The target is a helix-turn-helix domain from Myroides odoratus: MSIAYEINDRFAESVDHLIKTKKVQSREELSRELGIEPNTLADFISRRTNVGIDVVLKLCDSFGISIEYQLQGKGKMFLDKR

The starting binder is a 121-residue nanobody (VHH): QVQLVESGGGSVQAGGSLRLSCAASGVSFSDSTVGWFRQAPGKQREFVAAITSALDDTYYADSVKGRFTITRDNAKNTMYLQMDSLKPEDTAVYYCNARVIDDDDYLNNYWGQGTQVTVSS

Backbone model:
């Protein structure tokens, strides 16, 4: 079992959820927010390459997503809104 | 109570085709990221294909791209994996997978029991 697959899985689910809930309008917009190319984002979602910690941290910081969730799969996807 | 039931597995000669189905109850595929994973004997489970819920984008592992096609029929709450040009290395148990974020922001990750695909040379 690869921890990297699990991290890519949760990363991909968060990407889909952010678009579904209109926190971003497209993968192109999300790529700009994360500072990566659209094809790099697509590679992470298809599990072609492992998503790096720097990209995970940007996702978490930009959208209030739990680092514990992304890295360990524990708890809720989003931090409490306090 | 969530249930995912795979069907369509079997034995086929190399170069042949199979179509897998996964029917779901207790979870809506229209709200889910759905996909297929596979596990060959002595190997780790690996990603095969997925459809996202937001834009219906499809993603494929490099080893199957161009040969496999994932589709979803939301009205029937069923997804399919069309497998063409099958190779012996495609031999594995294929698992249906659904991932959905609930109202409390927890990821719920559901798996079927698997269906065997065997490709003989």
């Amino acid at each position: 079992m690869s921890i990297a697959y699990e991290i890519n899985d949760r990363f991909a689910e968060s990407v889909d959820h952010l678009i579904k809930t209109k926190k971003v309008q497209s993968r192109e917009e999300l790529s700009r927010e994360l500072g990566i190319e659209p094809n790099t984002l697509a590679d992470f979602i298809s599990r072609r390459t492992n998503v790096g910690i720097d990209v995970v941290l940007k996702l978490c910081d930009s959208f209030g997503i739990s680092i514990e969730y992304q890295l360990q799969g524990k708890g809720k996807m989003f931090l409490d809104k306090r | 109570q969530v249930q995912l039931v795979e069907s369509g597995g079997g034995s086929v000669q190399a170069g042949g085709s199979l179509r897998l189905s996964c029917a779901a109850s207790g979870v809506s595929f229209s709200d889910s990221t759905v996909g297929w994973f596979r596990q060959a004997p002595g190997k780790q489970r690996e990603f095969v294909a997925a459809i996202t819920s937001a834009l219906d984008d499809t993603y494929y592992a490099d080893s199957v791209k161009g040969r496999f096609t994932i589709t979803r029929d939301n009205a029937k709450n069923t997804m399919y994996l069309q497998m063409d040009s099958l190779k012996p290395e495609d031999t594995a148990v294929y698992y249906c997978n659904a991932r959905v974020i609930d109202d409390d922001d927890y990821l719920n990750n559901y798996w079927g029991q698997g269906t065997q695909v065997t490709v003989s040379s």

The site combines helical target residues, including E13, D16, H17, I19, K20, R27, I45 and S46, with loops at the N-terminus, R47–R48 and G75–F78. The binder's CDR1 and CDR2 meet E13, D16 and K20, and CDR2 also reaches R27, I45 and S46. CDR3 lies against E13, H17 and G75–F78, while the framework touches M1 and S46–R48.

All structures and binding effects described here are computed predictions, not measurements. Numbering is sequential along each chain and follows no antibody scheme. Mutations are always in the binder, and each variant is built on and compared with the reference, the best design so far.

## Variant 1

I101V, in CDR3, gives a predicted gain. Valine is one carbon smaller than isoleucine but rests against the same target residues, E13, H17 and M77, so the contacts do not explain the improvement. This variant becomes the reference.

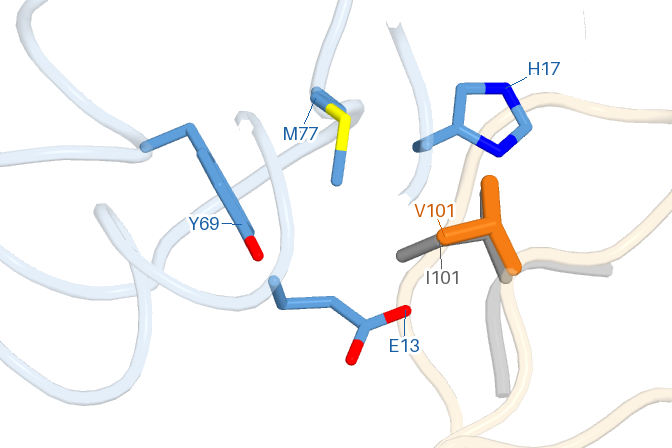
I101V near target E13, H17, Y69 and M77, with the old side chain gray, the new one orange and target residues blue. Throughout, dashed lines are the polar contacts of just the one model drawn; the discussion ignores those that don't recur across predictions.

## Variant 2

S53R and A54D in CDR2, with D105G in CDR3, produce a large predicted loss and are dropped. No reliable complex is modelled. In the reference, binder S53 and A54 hydrogen-bond to target D16, and binder D105 pairs with target R82 and bonds to the M77 backbone. Arginine may crowd the D16 contact, the new aspartate may repel D16, and glycine gives up the salt bridge.

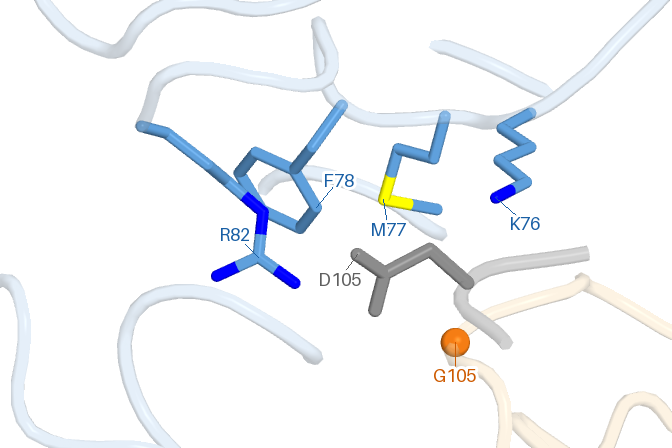
D105G laid onto the reference pose, with target K76, M77, F78 and R82.

## Variant 3

Together, T33N in CDR1, Y59I in CDR2 and D105H in CDR3 are expected to enhance affinity. Binder N33 keeps the hydrogen bond to target E13 but not the one to D16. Binder I59 gives up tyrosine's bond to target R27 while still covering I45 and S46, a plausible fit for a compact hydrophobic group. Binder H105 retains the contacts with target M77 and F78 without the R82 salt bridge, and binder R99 now leans on E13.

Several polar contacts thus prove dispensable, although no single mutation can be credited. All three are carried forward.

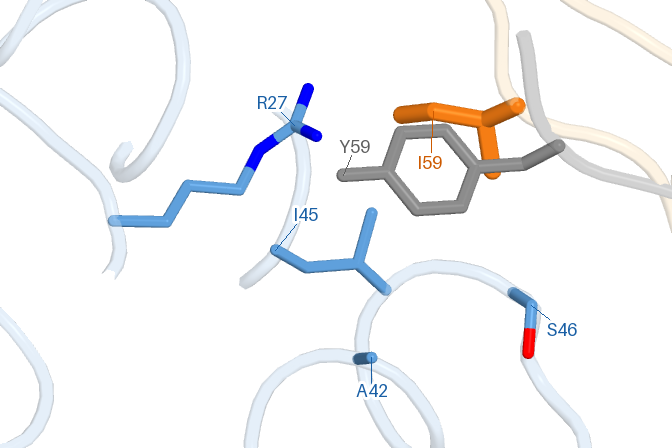
Y59I beside target R27, A42, I45 and S46.

## Variant 4

D57S in CDR2, with V101L and N109V in CDR3, leads to a predicted loss. Serine cannot replace the salt bridge from binder D57 to target R27 and only grazes that residue. Leucine meets target H17 and M77 as valine did, and position 109 has no stable contact in either form. The binder also loses backbone hydrogen bonds to target K20 and Y5, and R99 comes away from E13. The reference is unchanged.

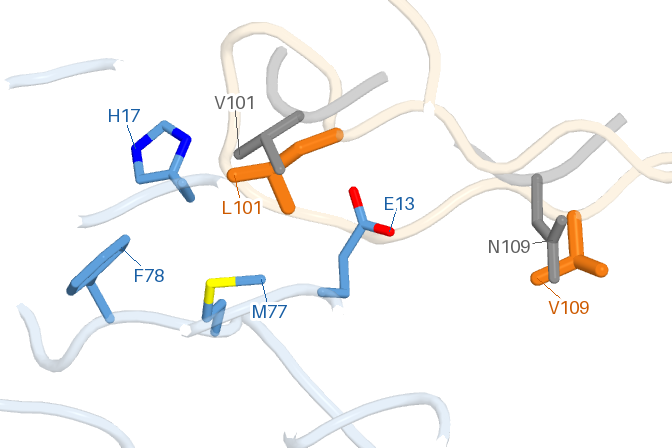
V101L and N109V, with target E13, H17, M77 and F78.

## Variant 5

Combining D56G and D57S in CDR2 with N109V in CDR3 is expected to reduce affinity sharply, and the set is discarded. Its binding mode is uncertain. Of the three original residues, only D57 holds a steady target contact, the salt bridge to R27. Removing two adjacent acids may weaken attraction to that arginine or alter the loop's shape.

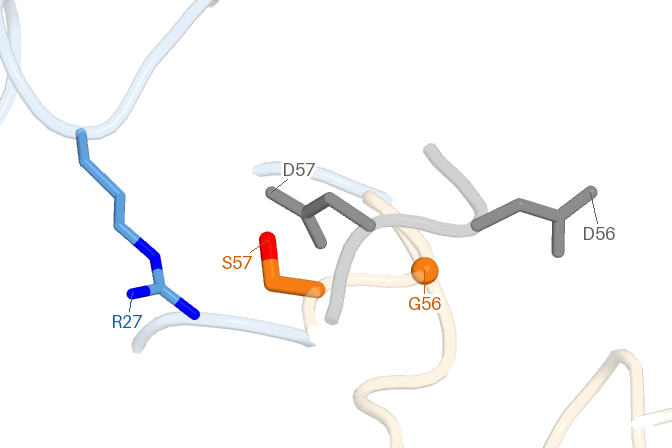
D57S and D56G near target R27.

## Variant 6

D56G, D57S and V101L also give a large predicted loss, with no dependable pose. Leucine can reach target H17 and M77, as variant 4 shows, so suspicion falls on the CDR2 pair. D57S is common to variants 4 through 6, though never tested alone. The reference stands.

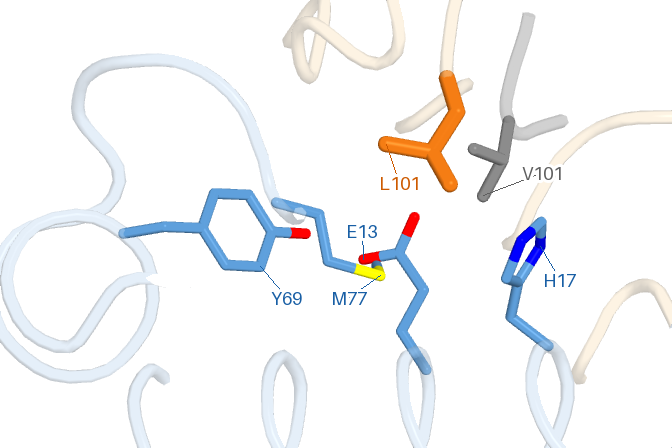
V101L among target E13, H17, Y69 and M77.

## Variant 7

D57F and I59Y in CDR2, with D104N and Y106F in CDR3, are expected to reduce affinity greatly and are not retained. The binder cannot be placed with confidence. Phenylalanine removes the charge that pairs with target R27, and tyrosine restores bulk beside I45 and S46. In CDR3, binder D104 only brushes target K76, while Y106, which lies on G75 and K76, loses its hydroxyl.

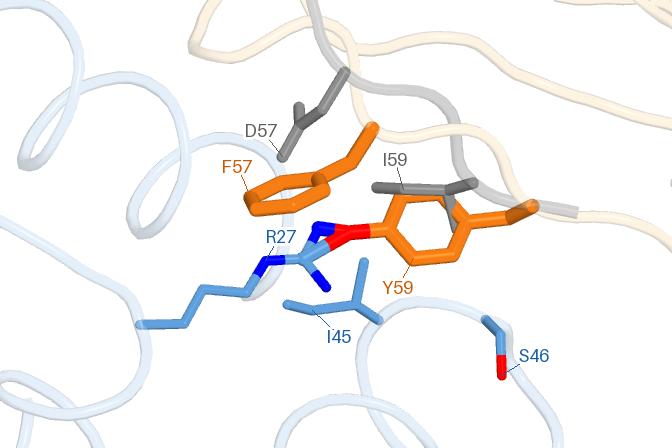
I59Y and D57F, with target R27, I45 and S46.

## Variant 8

V34I in CDR1, L55D and D56G in CDR2, and V101L in CDR3 yield a large predicted gain. Binder L101 reaches target F78 as well as H17 and M77, consistent with a longer hydrophobic side chain filling more of this patch. Position 55 loses its contact with target I19, and positions 34 and 56 make no lasting contact before or after.

In the framework, binder Q44 shifts from target M1 to hydrogen-bond with S2 and lie along I3 and A4, while the binder's contacts with target Y5 and Y69 disappear. Because V101L and D56G also occur in losing variants, their value probably depends on context, perhaps on keeping D57. All four mutations enter the reference.

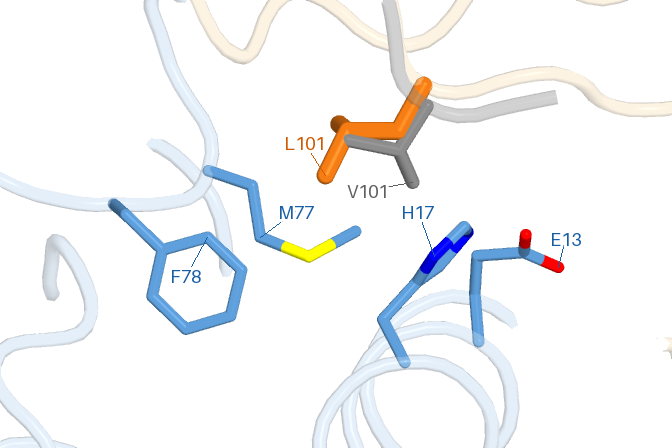
V101L beside target E13, H17, M77 and F78.

## Variant 9

A large predicted loss follows T52Y in CDR2 with R99K and Y106D in CDR3, and none is kept. The complex is poorly defined. Binder R99 forms a salt bridge with target D9 and rests on E13, despite the nearby positive charge of R47. Lysine preserves the charge but perhaps not the geometry. Aspartate removes the ring lying on target G75 and K76, and tyrosine adds bulk where T52 lightly touches D16 and R27.

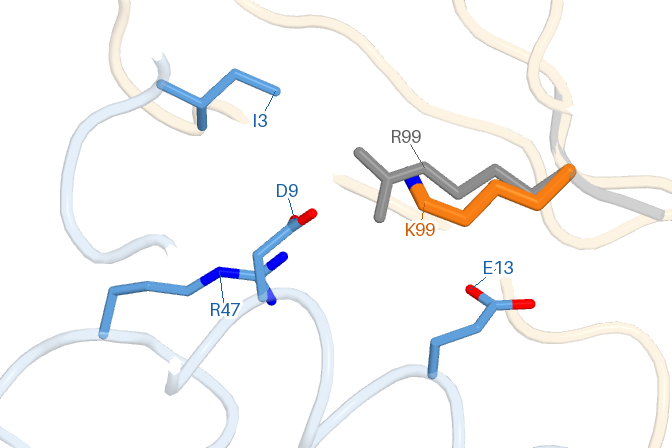
R99K overlaid on the reference pose, with target I3, D9, E13 and R47.

## Variant 10

N33D in CDR1, T52Y and A54R in CDR2, and D104I in CDR3 are expected to reduce affinity substantially. No trustworthy pose emerges, and the reference stays. Aspartate at 33 would face acidic target E13, probably an unfavorable pairing. Binder A54 nestles against target D16, I19 and K20, where arginine may not fit. Positions 52 and 104 have only marginal contacts to lose.

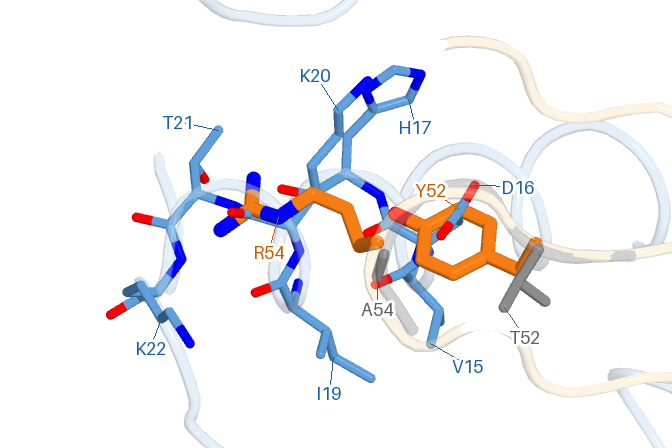
A54R and T52Y laid onto the reference pose, with target D16, I19, K20 and their neighbors.

## Variant 11

With N33T in CDR1, A54D in CDR2 and H105G in CDR3, the predicted loss is large and the set is dropped. The arrangement of the complex is unresolved. Threonine reverts the residue bonded to target E13, and glycine removes the side chain beside F78. Both acidic and basic replacements of A54 have now accompanied losses, suggesting that space near target D16 is limited.

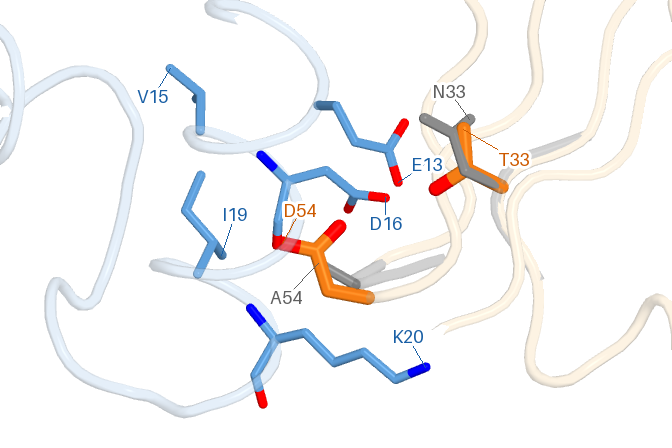
A54D and N33T superimposed on the reference pose, with target E13, V15, D16, I19 and K20.

## Variant 12

S53G and I59V in CDR2, with R99Y and Y106F in CDR3, bring a large predicted loss without a credible pose. Glycine lacks the hydroxyl that bonds to target D16, and tyrosine cannot form the salt bridge to D9. The other two mutations trim side chains that cover target I45–S46 and G75–K76. The reference is retained.

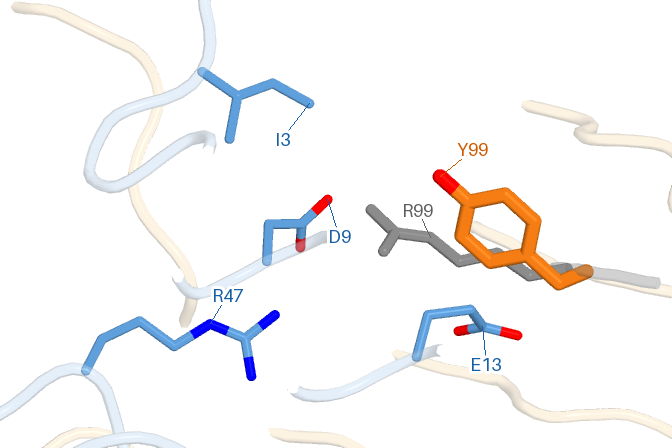
R99Y placed on the reference pose, with target I3, D9, E13 and R47.

## Variant 13

N33T in CDR1, S53A and D57Y in CDR2, and D104G in CDR3 are expected to reduce affinity markedly and are discarded. The modelled placement is unreliable. Alanine, like glycine and arginine earlier, removes the S53 hydroxyl directed at target D16, while threonine may alter the bond to E13. Binder D57 and D104 only skim target R27 and K76 in this reference, so direct contacts say little about their roles.

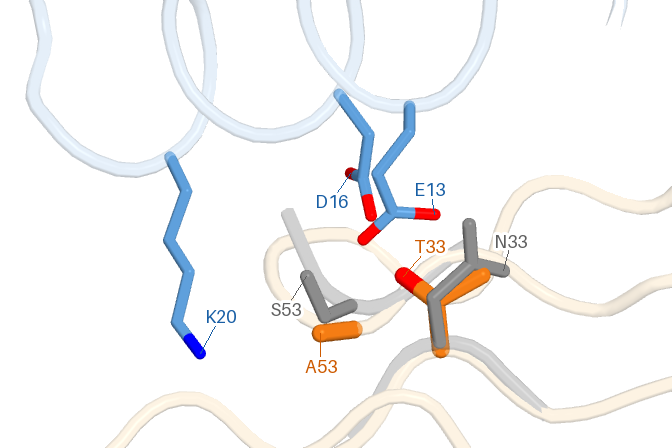
N33T and S53A laid onto the reference pose, with target E13, D16 and K20.

## Variant 14

For N33T in CDR1, T58I and I59Y in CDR2, and H105G in CDR3, the result is a large predicted loss. No pose is well supported, and the reference holds. The set undoes two mutations from variant 3, facing target E13 and I45–S46, while binder T58 has no steady partner. Glycine at 105 may loosen the backbone that bonds to target M77, since both aspartate and histidine support that bond.

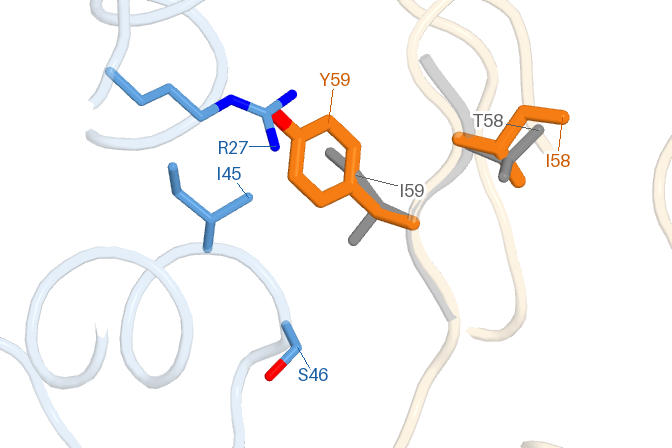
I59Y and T58I overlaid on the reference pose, with target R27, I45 and S46.

## Variant 15

S28T and N33T in CDR1, with G56D and I59Y in CDR2, are expected to reduce affinity strongly and are not adopted. The binding mode is again uncertain. Positions 28 and 56 lack stable target contacts, whereas N33 and I59 engage target E13 and I45–S46. Three of these mutations restore starting residues, which may no longer suit the altered loops.

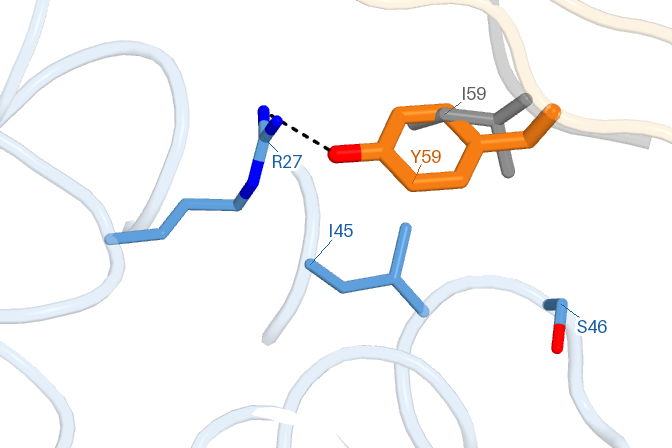
I59Y next to target R27, I45 and S46.

## Variant 16

D31N in CDR1, with R99L and L101N in CDR3, gives a large predicted loss and is rejected. No convincing complex results. Binder D31 bonds to target K20 through the backbone, which asparagine could in principle preserve. Leucine at 99 cannot pair with target D9, and asparagine at 101 puts a polar group against H17, M77 and F78, where every accepted residue has been aliphatic.

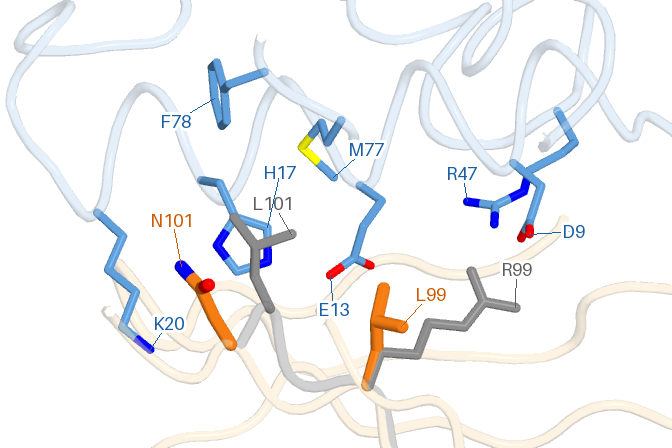
R99L and L101N laid onto the reference pose, with target D9, E13, H17, R47, M77 and F78 among the residues shown.

## What the target favors

The best design overall is variant 8: QVQLVESGGGSVQAGGSLRLSCAASGVSFSDSNIGWFRQAPGKQREFVAAITSADGDTIYADSVKGRFTITRDNAKNTMYLQMDSLKPEDTAVYYCNARVLDDDHYLNNYWGQGTQVTVSS

It carries T33N, V34I, L55D, D56G, Y59I, I101L and D105H, with a confidently modelled interface and a large predicted gain over the start.

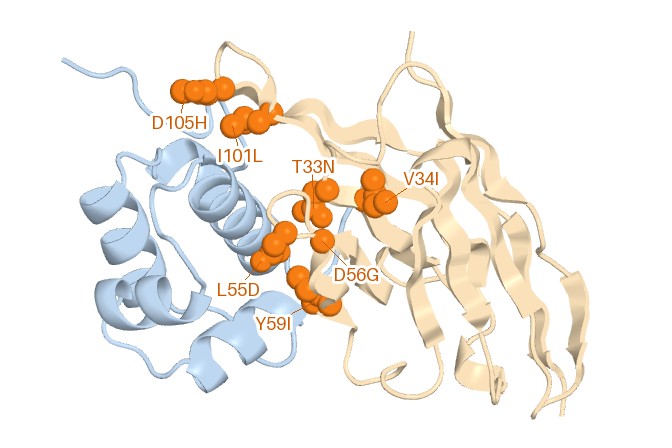
The whole final complex, with the target pale blue, the binder pale orange and side chains that differ from the start as orange spheres.

The predictions favor small or neutral polar binder residues at the acidic helix face: N33 bonded to target E13, and S53 and A54 at D16, with the D31 backbone engaging K20. They favor arginine at 99 for target D9, leucine at 101 against H17, M77 and F78, and isoleucine at 59 over I45 and S46. Binder H105 and Y106 hold the target's G75–F78 loop. In the framework, F37, Q44, R45 and W111 gather the target's N-terminus, and D62 pairs with target R48.

The predictions disfavor acids facing target E13 or D16, bulk at binder positions 52–54, a polar residue at 101, glycine at 105 and replacement of R99 or Y106. They also favor keeping D57, although its contact with target R27 ends up slight. These preferences are inferences from grouped mutations, since only I101V is tested alone.